# Reading a nanobody interface through its substitutions

The target is a YbjN domain-containing protein from the Bacteroidota/Chlorobiota group, possibly a single domain of it.

Target sequence: MSSQFTHSIKLIEELLGVEFSNDGNLYSVNLKNSKTHTDIHVELHLEAENNFLVSVYTNNCHLQLQNCSNIIVSNMLEEFIFTSETEEFISGMIISKQGDCSLYSNVKKSILNSDFSELNSEKLLSAVALSITESAN

Starting nanobody, numbered sequentially like the target: QVQLVESGGGLVQVGGSLRLSCVVSGSIDSYIALGWYRQAPGKRREMVADILSDGSTNYAGSVKGRFTISRDNAKKTSYLQMNNVKPEDTGVYYCRLIGSSSYWGQGTQVTVSS

Predicted structure:
């Protein structure tokens, strides 16, 4: 378990005001959508080599993102983002404090860099999320 | 407290069929999903199938077309129908309920023999 992962988990807990449950390699937390009051269940399944699988359940959707290696927490946007990244592509699962969930897959980094070369990772991923989004409530 | 009890596991021949049942007991205000996971020796526990509260279903690619998940809300029971089983289906099958908390059964062994 990396200290970077543990630190990011603590940042999410601070943002949400709730703690993750930990059972071995599984970290989980529930959120509510603040408008619909529906439950959202978020899981991180730790794997070898500091990678993890993200699994998000809602009442009508089960989203998964394989091979995640990074967590970005934005207090400004009130969001946290799990990313899976290669040299050319980025994928992400974005979850807001208000219980909105979005997945984007295999977005080419070269598209993002043309107009956003100086953006930090948080803004870059937010810009990608606006271009290809599956929402879940 | 909520408890999940699996039944129906056992020995089955390659190409055969088996039906697993999972009875949920206790008080549940609402739930998000009922599911089945499995763990083969030396592997991590993996999703096999789930059924969400709106009735939609999801399957792992390795079982799609062969396994069917269903539920009976009146009996608080989920079922996993396993058809045309293969040696790679061998493992411990865990029933799961996801709601305000996440619950697991104790598991039932399925062994596929030639």
């Amino acid at each position: 378990m990396s200290s970077q992962f543990t630190h990011s988990i603590k940042l999410i807990e601070e943002l949400l005001g709730v703690e993750f449950s930990n059972d071995g390699n599984l970290y989980s937390v529930n959120l509510k959508n603040s408008k619909t009051h529906t439950d959202i269940h978020v899981e991180l399944h730790l794997e070898a080599e500091n990678n993890f699988l993200v699994s998000v359940y809602t009442n009508n959707c089960h989203l998964q993102l394989q091979n995640c290696s990074n967590i970005i927490v934005s207090n400004m946007l009130e969001e946290f983002i799990f990313t899976s990244e290669t040299e050319e592509f980025i994928s992400g699962m974005i979850i807001s404090k208000q219980g909105d969930c979005s997945l984007y897959s295999n977005v080419k980094k070269s598209i993002l860099n043309s107009d956003f070369s100086e953006l930090n990772s948080e803004k870059l991923l937010s810009a990608v999320a606006l271009s290809i989004t599956e929402s879940a409530n | 407290q909520v408890q999940l009890v699996e039944s129906g596991g056992g020995l089955v021949q390659v190409g055969g069929s088996l039906r697993l049942s999972c009875v949920v007991s206790g008080s549940i205000d609402s739930y998000i999903a009922l599911g089945w996971y499995r763990q083969a020796p030396g592997k991590r526990r993996e999703m096999v199938a789930d059924i969400l509260s709106d009735g939609s279903t999801n399957y792992a690619g390795s079982v799609k077309g062969r396994f069917t998940i269903s539920r009976d809300n009146a009996k608080k029971t989920s079922y996993l129908q396993m058809n045309n089983v293969k040696p790679e289906d061998t493992g411990v099958y865990y029933c799961r309920l996801i709601g305000s908390s996440s619950y697991w059964g104790q598991g039932t062994q399925v062994t596929v023999s030639s």

All structures and changes in binding described here were computed, not measured.

## 1. S56K and I98L

In the starting binder, CDR2 residue S56 grazed target N60, while I98 in CDR3 rested against target H41 and Y57. Together, S56K and I98L likely disfavored complex formation, and strongly so. The variant could not be placed reliably on the target. Leucine branches farther from the backbone than isoleucine and may have suited the aromatic rings poorly, although the new lysine could equally have been responsible.

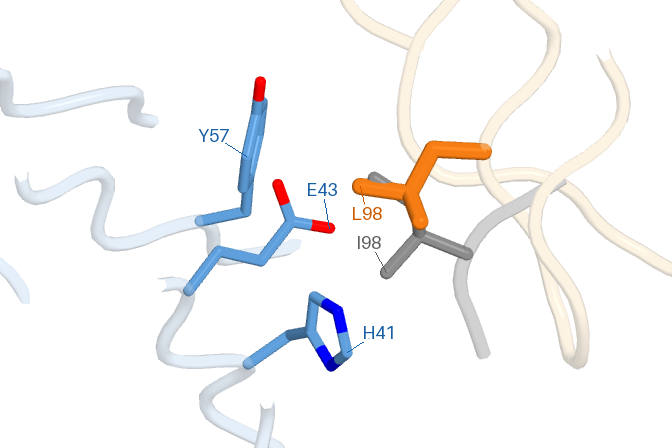
I98L beside target H41, E43 and Y57, with the old side chain gray, the new one orange and target residues blue. Dashes in these pictures mark polar contacts in a single prediction; the discussion ignores those that don't recur across predictions.

## 2. D50N, L52F and R96S

Binder D50 in CDR2 hydrogen-bonded to target H62, L52 lay against target N59, N60 and C61, and R96 in CDR3 formed a salt bridge with target E43. With all three substitutions in place, predicted binding was far weaker than for the running best, still the starting design. No dependable complex emerged. Serine cannot form the salt bridge, a plausible cost, but the neutralized aspartate and added ring may also have mattered.

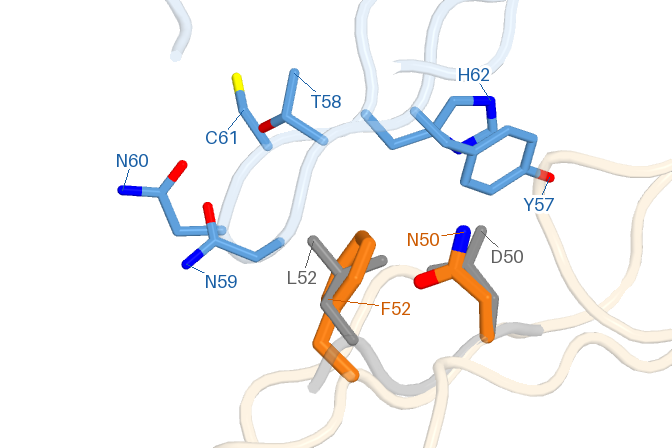
L52F and D50N laid onto the earlier pose, near target Y57 and N59 through H62.

## 3. S30L, S53T and R96K

Binder S30 in CDR1 brushed target D39, S53 in CDR2 hydrogen-bonded to the backbone of target N59, and R96 paired with target E43. Judged against the running best, this variant's modelled hold was much looser. Its position was uncertain even though lysine retained the positive charge. Arginine's reach and broad guanidinium group may have been needed, or the other substitutions may have disturbed the fit.

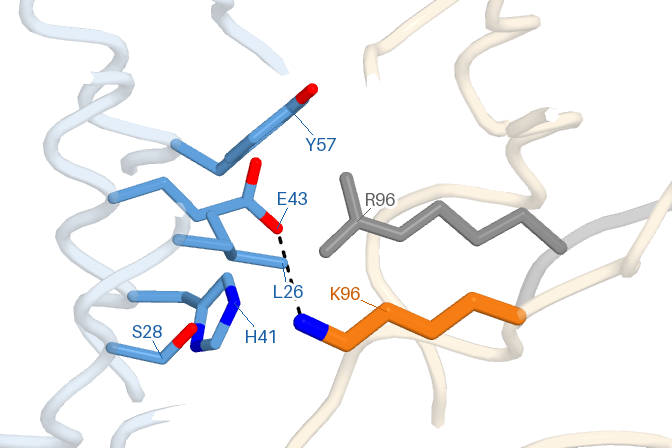
R96K among target L26, H41, E43 and Y57.

## 4. D50M and N58Q

Both binder positions faced target H62, D50 through a hydrogen bond and N58 through a glancing contact. With D50M and N58Q, the binder was expected to bind far less avidly, and it found no convincing orientation. Methionine is a poor hydrogen-bond partner, and both replacements are longer, so lost polarity or crowding near the histidine could explain the result.

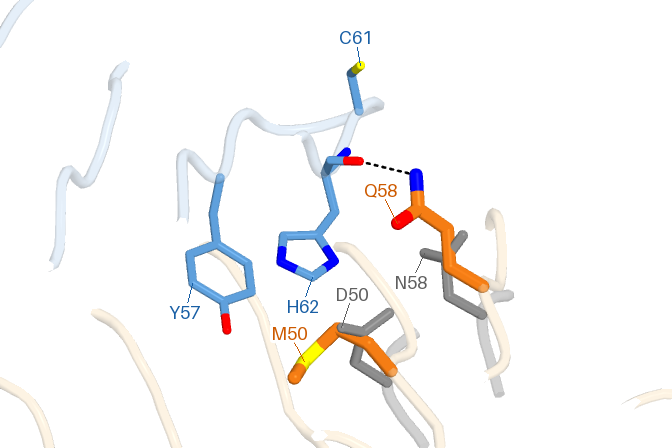
D50M and N58Q near target Y57, C61 and H62.

## 5. I32M and I98M

Binder I32 in CDR1 nestled against target D39, Y57 and T58, and I98 met the same tyrosine and target H41. With the running best as the baseline, the paired methionines sharply lowered predicted affinity. No trustworthy contacts could be read. Both positions stayed hydrophobic, so perhaps flexible, unbranched chains fitted around target Y57 less well than compact, branched ones.

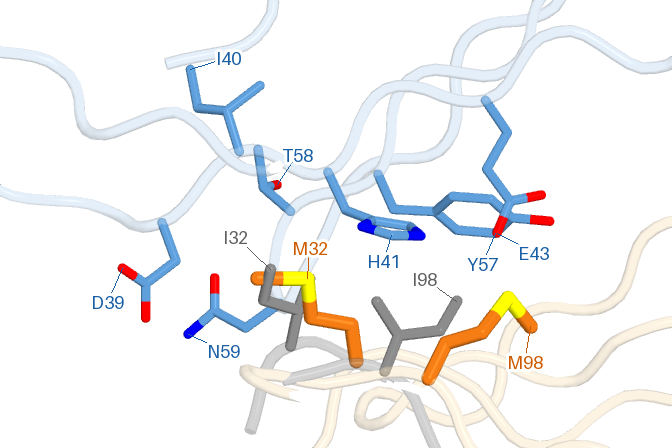
I32M and I98M near target D39, H41, Y57 and T58.

## 6. D50Y and R96H

These substitutions replaced binder D50, the hydrogen-bond partner of target H62, and R96, the salt-bridge partner of target E43. The pair likely disfavored complex formation by a wide margin, leaving the binding geometry unresolved. Tyrosine needs much more room than aspartate, while histidine is shorter than arginine and mostly neutral, so either polar link could have broken.

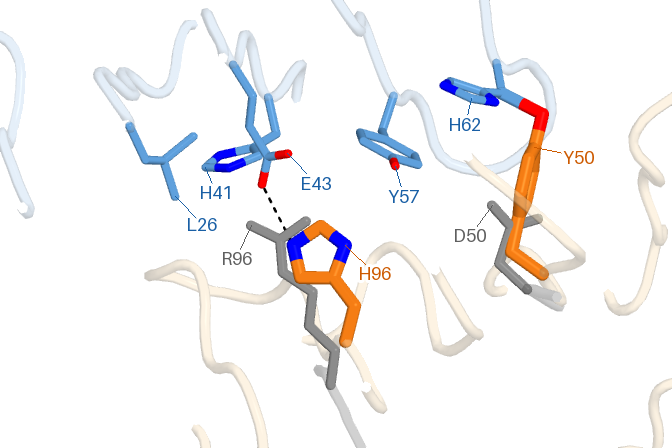
R96H and D50Y near target E43, Y57 and H62.

## 7. N58R and S100T

Binder N58 only skimmed target H62, and S100 in CDR3 only skimmed target N30. With N58R and S100T in place, computed binding was much weaker than for the running best. The variant had no reliable placement, and such faint original contacts did not explain so large a loss.

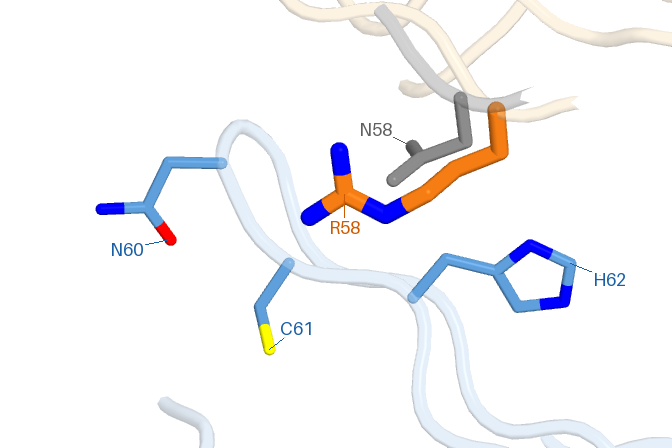
N58R beside target N60, C61 and H62.

## 8. N58I and R96V

Here binder N58, at the edge of target H62, and R96, paired with target E43, both became hydrophobic. Against the running best, the variant's predicted hold was far looser, with no credible arrangement of the two proteins. Valine would leave the target glutamate without its countercharge, a likely penalty that could not be separated from the effect of N58I.

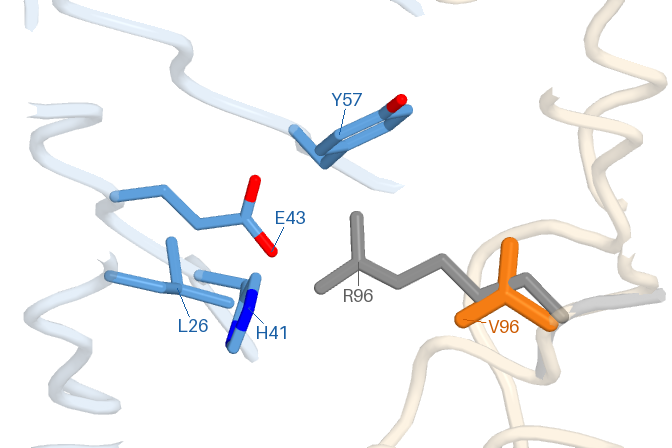
R96V laid onto the earlier pose, near target L26, H41, E43 and Y57.

## 9. R96H and S102N

Within the binder's CDR3, R96 bridged to target E43, and S102 lightly touched target H41 and E43. With R96H and S102N, the binder may well have bound much less avidly, according to the prediction. Its docking was again uncertain. R96H had now fared badly alongside different substitutions, which pointed toward the salt bridge without isolating it.

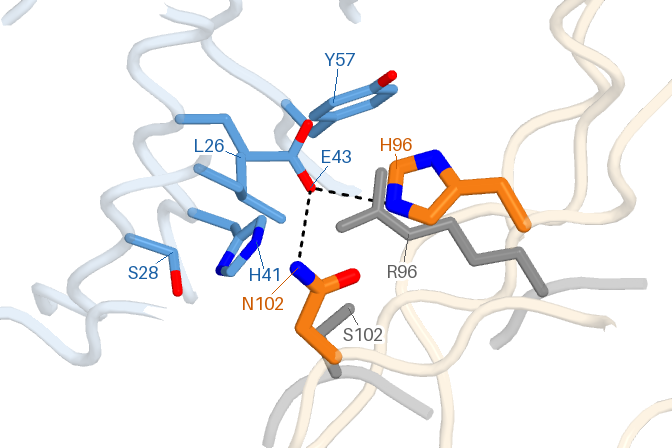
R96H and S102N near target L26, H41 and E43.

## 10. I32A and S53W

Binder I32 sat against target D39, Y57 and T58, while S53 hydrogen-bonded to the backbone of target N59. Relative to the running best, I32A with S53W greatly lowered computed affinity and gave no well-defined complex. Alanine probably left a gap beside the tyrosine, and tryptophan put a large ring where a small hydroxyl had approached the target backbone.

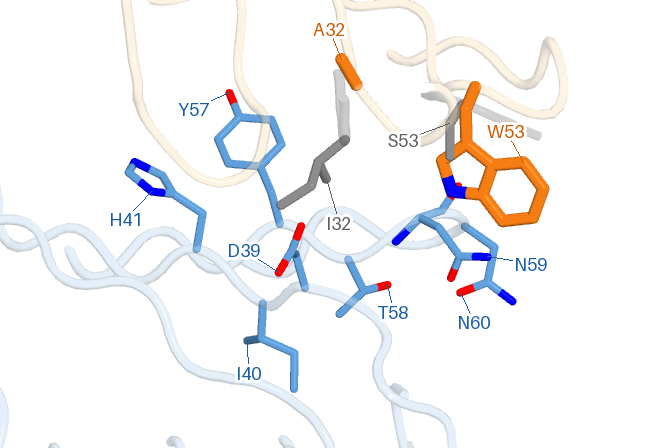
I32A and S53W laid onto the earlier pose, near target D39, Y57, N59 and N60.

## 11. D50H and D54E

Binder D50 hydrogen-bonded to target H62. D54, also in CDR2, shared a backbone-to-backbone hydrogen bond with target N59 and leaned on target N60. D50H with D54E likely disfavored complex formation heavily, and no reliable binding mode was found. Since a backbone bond can survive a side-chain change, losing the aspartate at 50 was the more obvious suspect, though an unproven one.

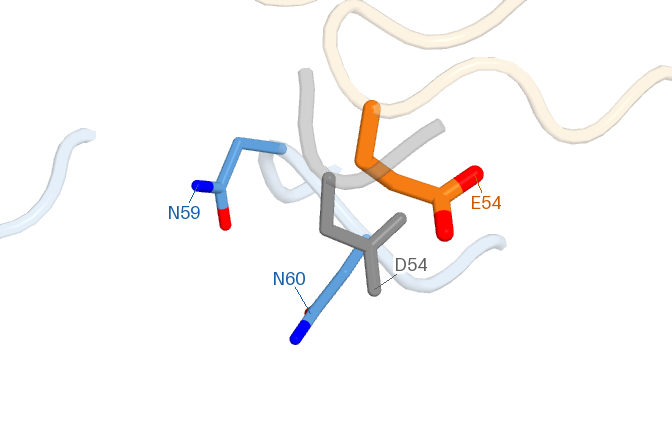
D54E beside target N59 and N60.

## 12. I32L and D54S

Binder I32 contacted target D39, Y57 and T58, and D54 met target N59 backbone to backbone while resting on target N60. With I32L and D54S in place, predicted binding was stronger, and this variant became the running best.

L32 kept target D39 and Y57, lost T58 and reached H41 and N59. S54 preserved the aspartate's contacts and added a hydrogen bond to the backbone of target N59. Better hydrophobic fit, the extra bond, or both may have produced the gain.

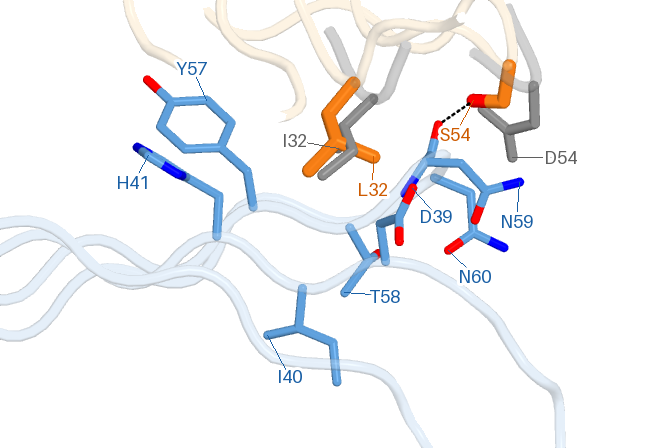
I32L and D54S near target D39, H41, Y57, N59 and N60.

## 13. L52D, S54Q and S100E

In the new running best, binder L52 spread across target Y57 and N59 through H62. S54 bonded to target N59 and touched N60, and S100 made a backbone hydrogen bond with target N30. Judged against that design, the variant's modelled hold was firmer, so all three substitutions were carried forward.

The binder shifted on the target. D52 touched only target H62, Q54 retained a hydrogen bond to the backbone of target N59, and E100 merely grazed target N30. In the framework, binder Y37 gave up its hydrogen bond to target Y57 and settled against target H45, to which binder R45 made a backbone hydrogen bond. Binder E46 came close to the like-charged target E47. Binder L32 lost target D39, and binder I98 lost target H41. The substituted residues' thinner contacts did not explain the gain, which may have come from the repositioning as a whole.

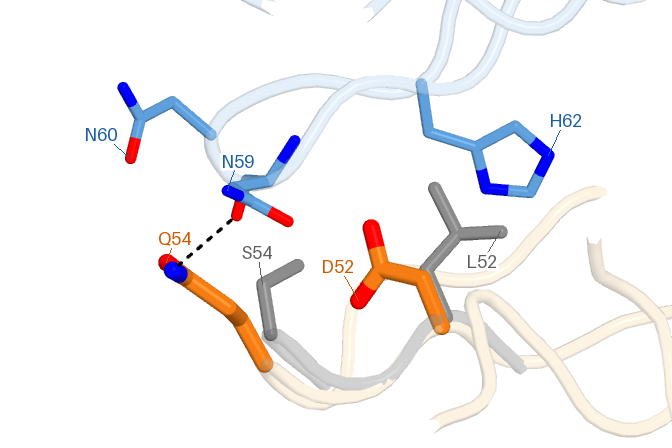
L52D and S54Q near target N59, N60 and H62, with the old binder laid onto the new pose.

## 14. I98V and G99S

Binder I98 now rested on target Y57, and G99 just brushed target H41. With I98V and G99S, the binder was expected to bind more avidly, and it became the running best.

V98 and S99 kept the same partners. Elsewhere, binder D50 switched its hydrogen bond from target Y57 to Q64, binder R44 left target N25, and binder R45 lost its backbone bond to target H45. Valine retains isoleucine's branching near the backbone, unlike the leucine and methionine tried earlier, and serine may have stiffened the loop. Either could have helped, but the contacts offered no clear explanation.

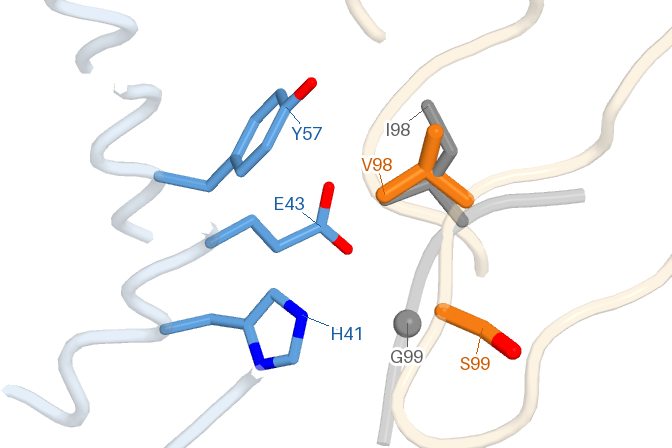
I98V and G99S near target H41, E43 and Y57.

## 15. D50E, Y59S and R96A

Binder D50 hydrogen-bonded to target Q64, and Y59 in CDR2 made a backbone hydrogen bond with target Q66. R96 lay against target L26 and still paired with target E43. Compared with the running best, these substitutions steeply lowered predicted affinity, and the complex lost definition. Alanine removed the arginine's charge and most of its contact surface, while glutamate may have been too long for position 50.

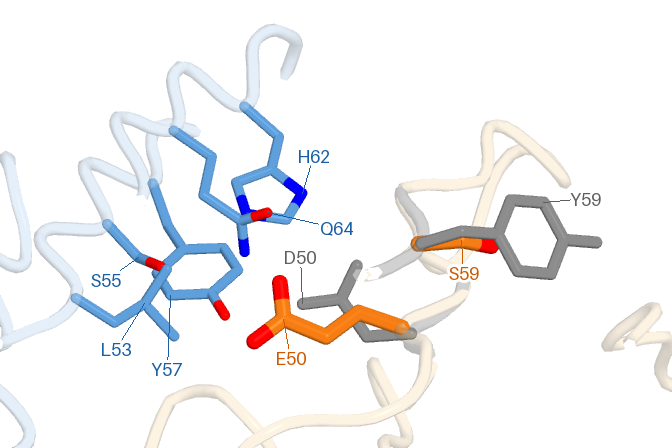
D50E and Y59S laid onto the earlier pose, near target Y57, H62 and Q64.

## 16. D50T, D52F and Y59W

Binder D50 bonded to target Q64, D52 touched target H62, and the Y59 backbone bond reached target Q66. Together, the three substitutions likely disfavored complex formation to a large degree, yielding no dependable structure. Threonine may have missed the glutamine, or the larger rings may have crowded CDR2. Phenylalanine at 52 had also appeared in an earlier unfavorable variant, likewise with D50 replaced.

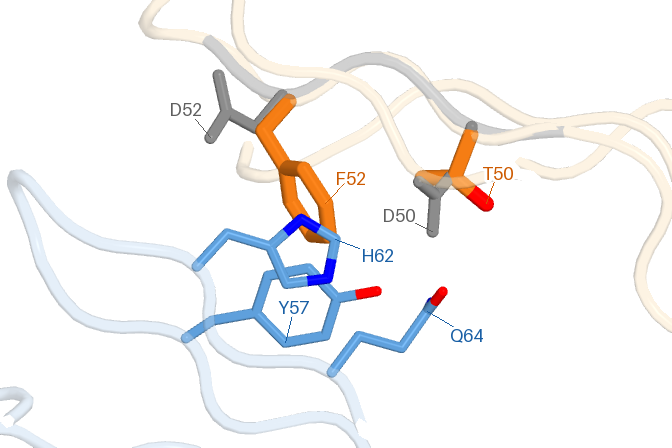
D52F and D50T laid onto the earlier pose, near target Y57, H62 and Q64.

## The resulting design and what the target favors

The best design overall was variant 14, carrying I32L, L52D, D54Q, I98V, G99S and S100E. Its predicted binding was far better than the starting design's, with moderate confidence in the modelled interface.

Final sequence: QVQLVESGGGLVQVGGSLRLSCVVSGSIDSYLALGWYRQAPGKRREMVADIDSQGSTNYAGSVKGRFTISRDNAKKTSYLQMNNVKPEDTGVYYCRLVSESSYWGQGTQVTVSS

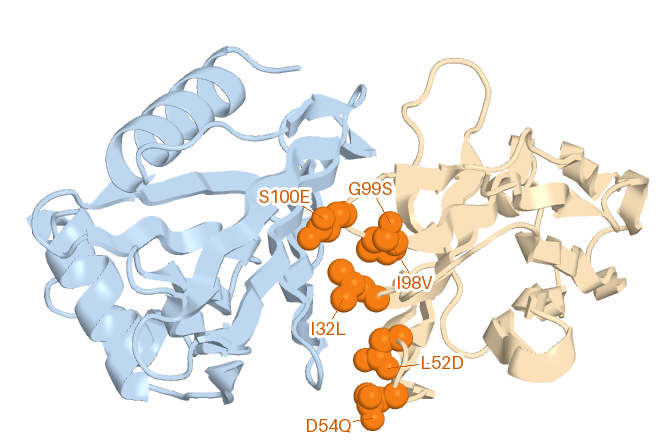
The final complex, with the target pale blue, the binder pale orange and side chains that differ from the start as orange spheres.

The predictions favored compact hydrophobic side chains around target Y57: leucine at binder position 32, which also met target H41, alanine at 33 and valine at 98. They favored arginine at 96, beside target L26 and paired with target E43. In CDR2 they favored short polar residues, with D50 bonding to target Q64, D52 against target H62, and N58 bonding to that histidine while touching Q64. Binder Y59 added a backbone bond to target Q66.

The framework also carried part of the interface. Binder Y37 met target H45, R44 met target E47, and M47 touched target L53 while making a backbone bond to target E47. None of these positions was varied, nor was binder E46, whose like charge remained near target E47.

The predictions argued against replacing binder D50, N58 or R96, even conservatively, against bulky aromatics at 52 or 53, and against methionine at 32 or 98. Every variant combined substitutions, so these preferences remain inferences about individual positions.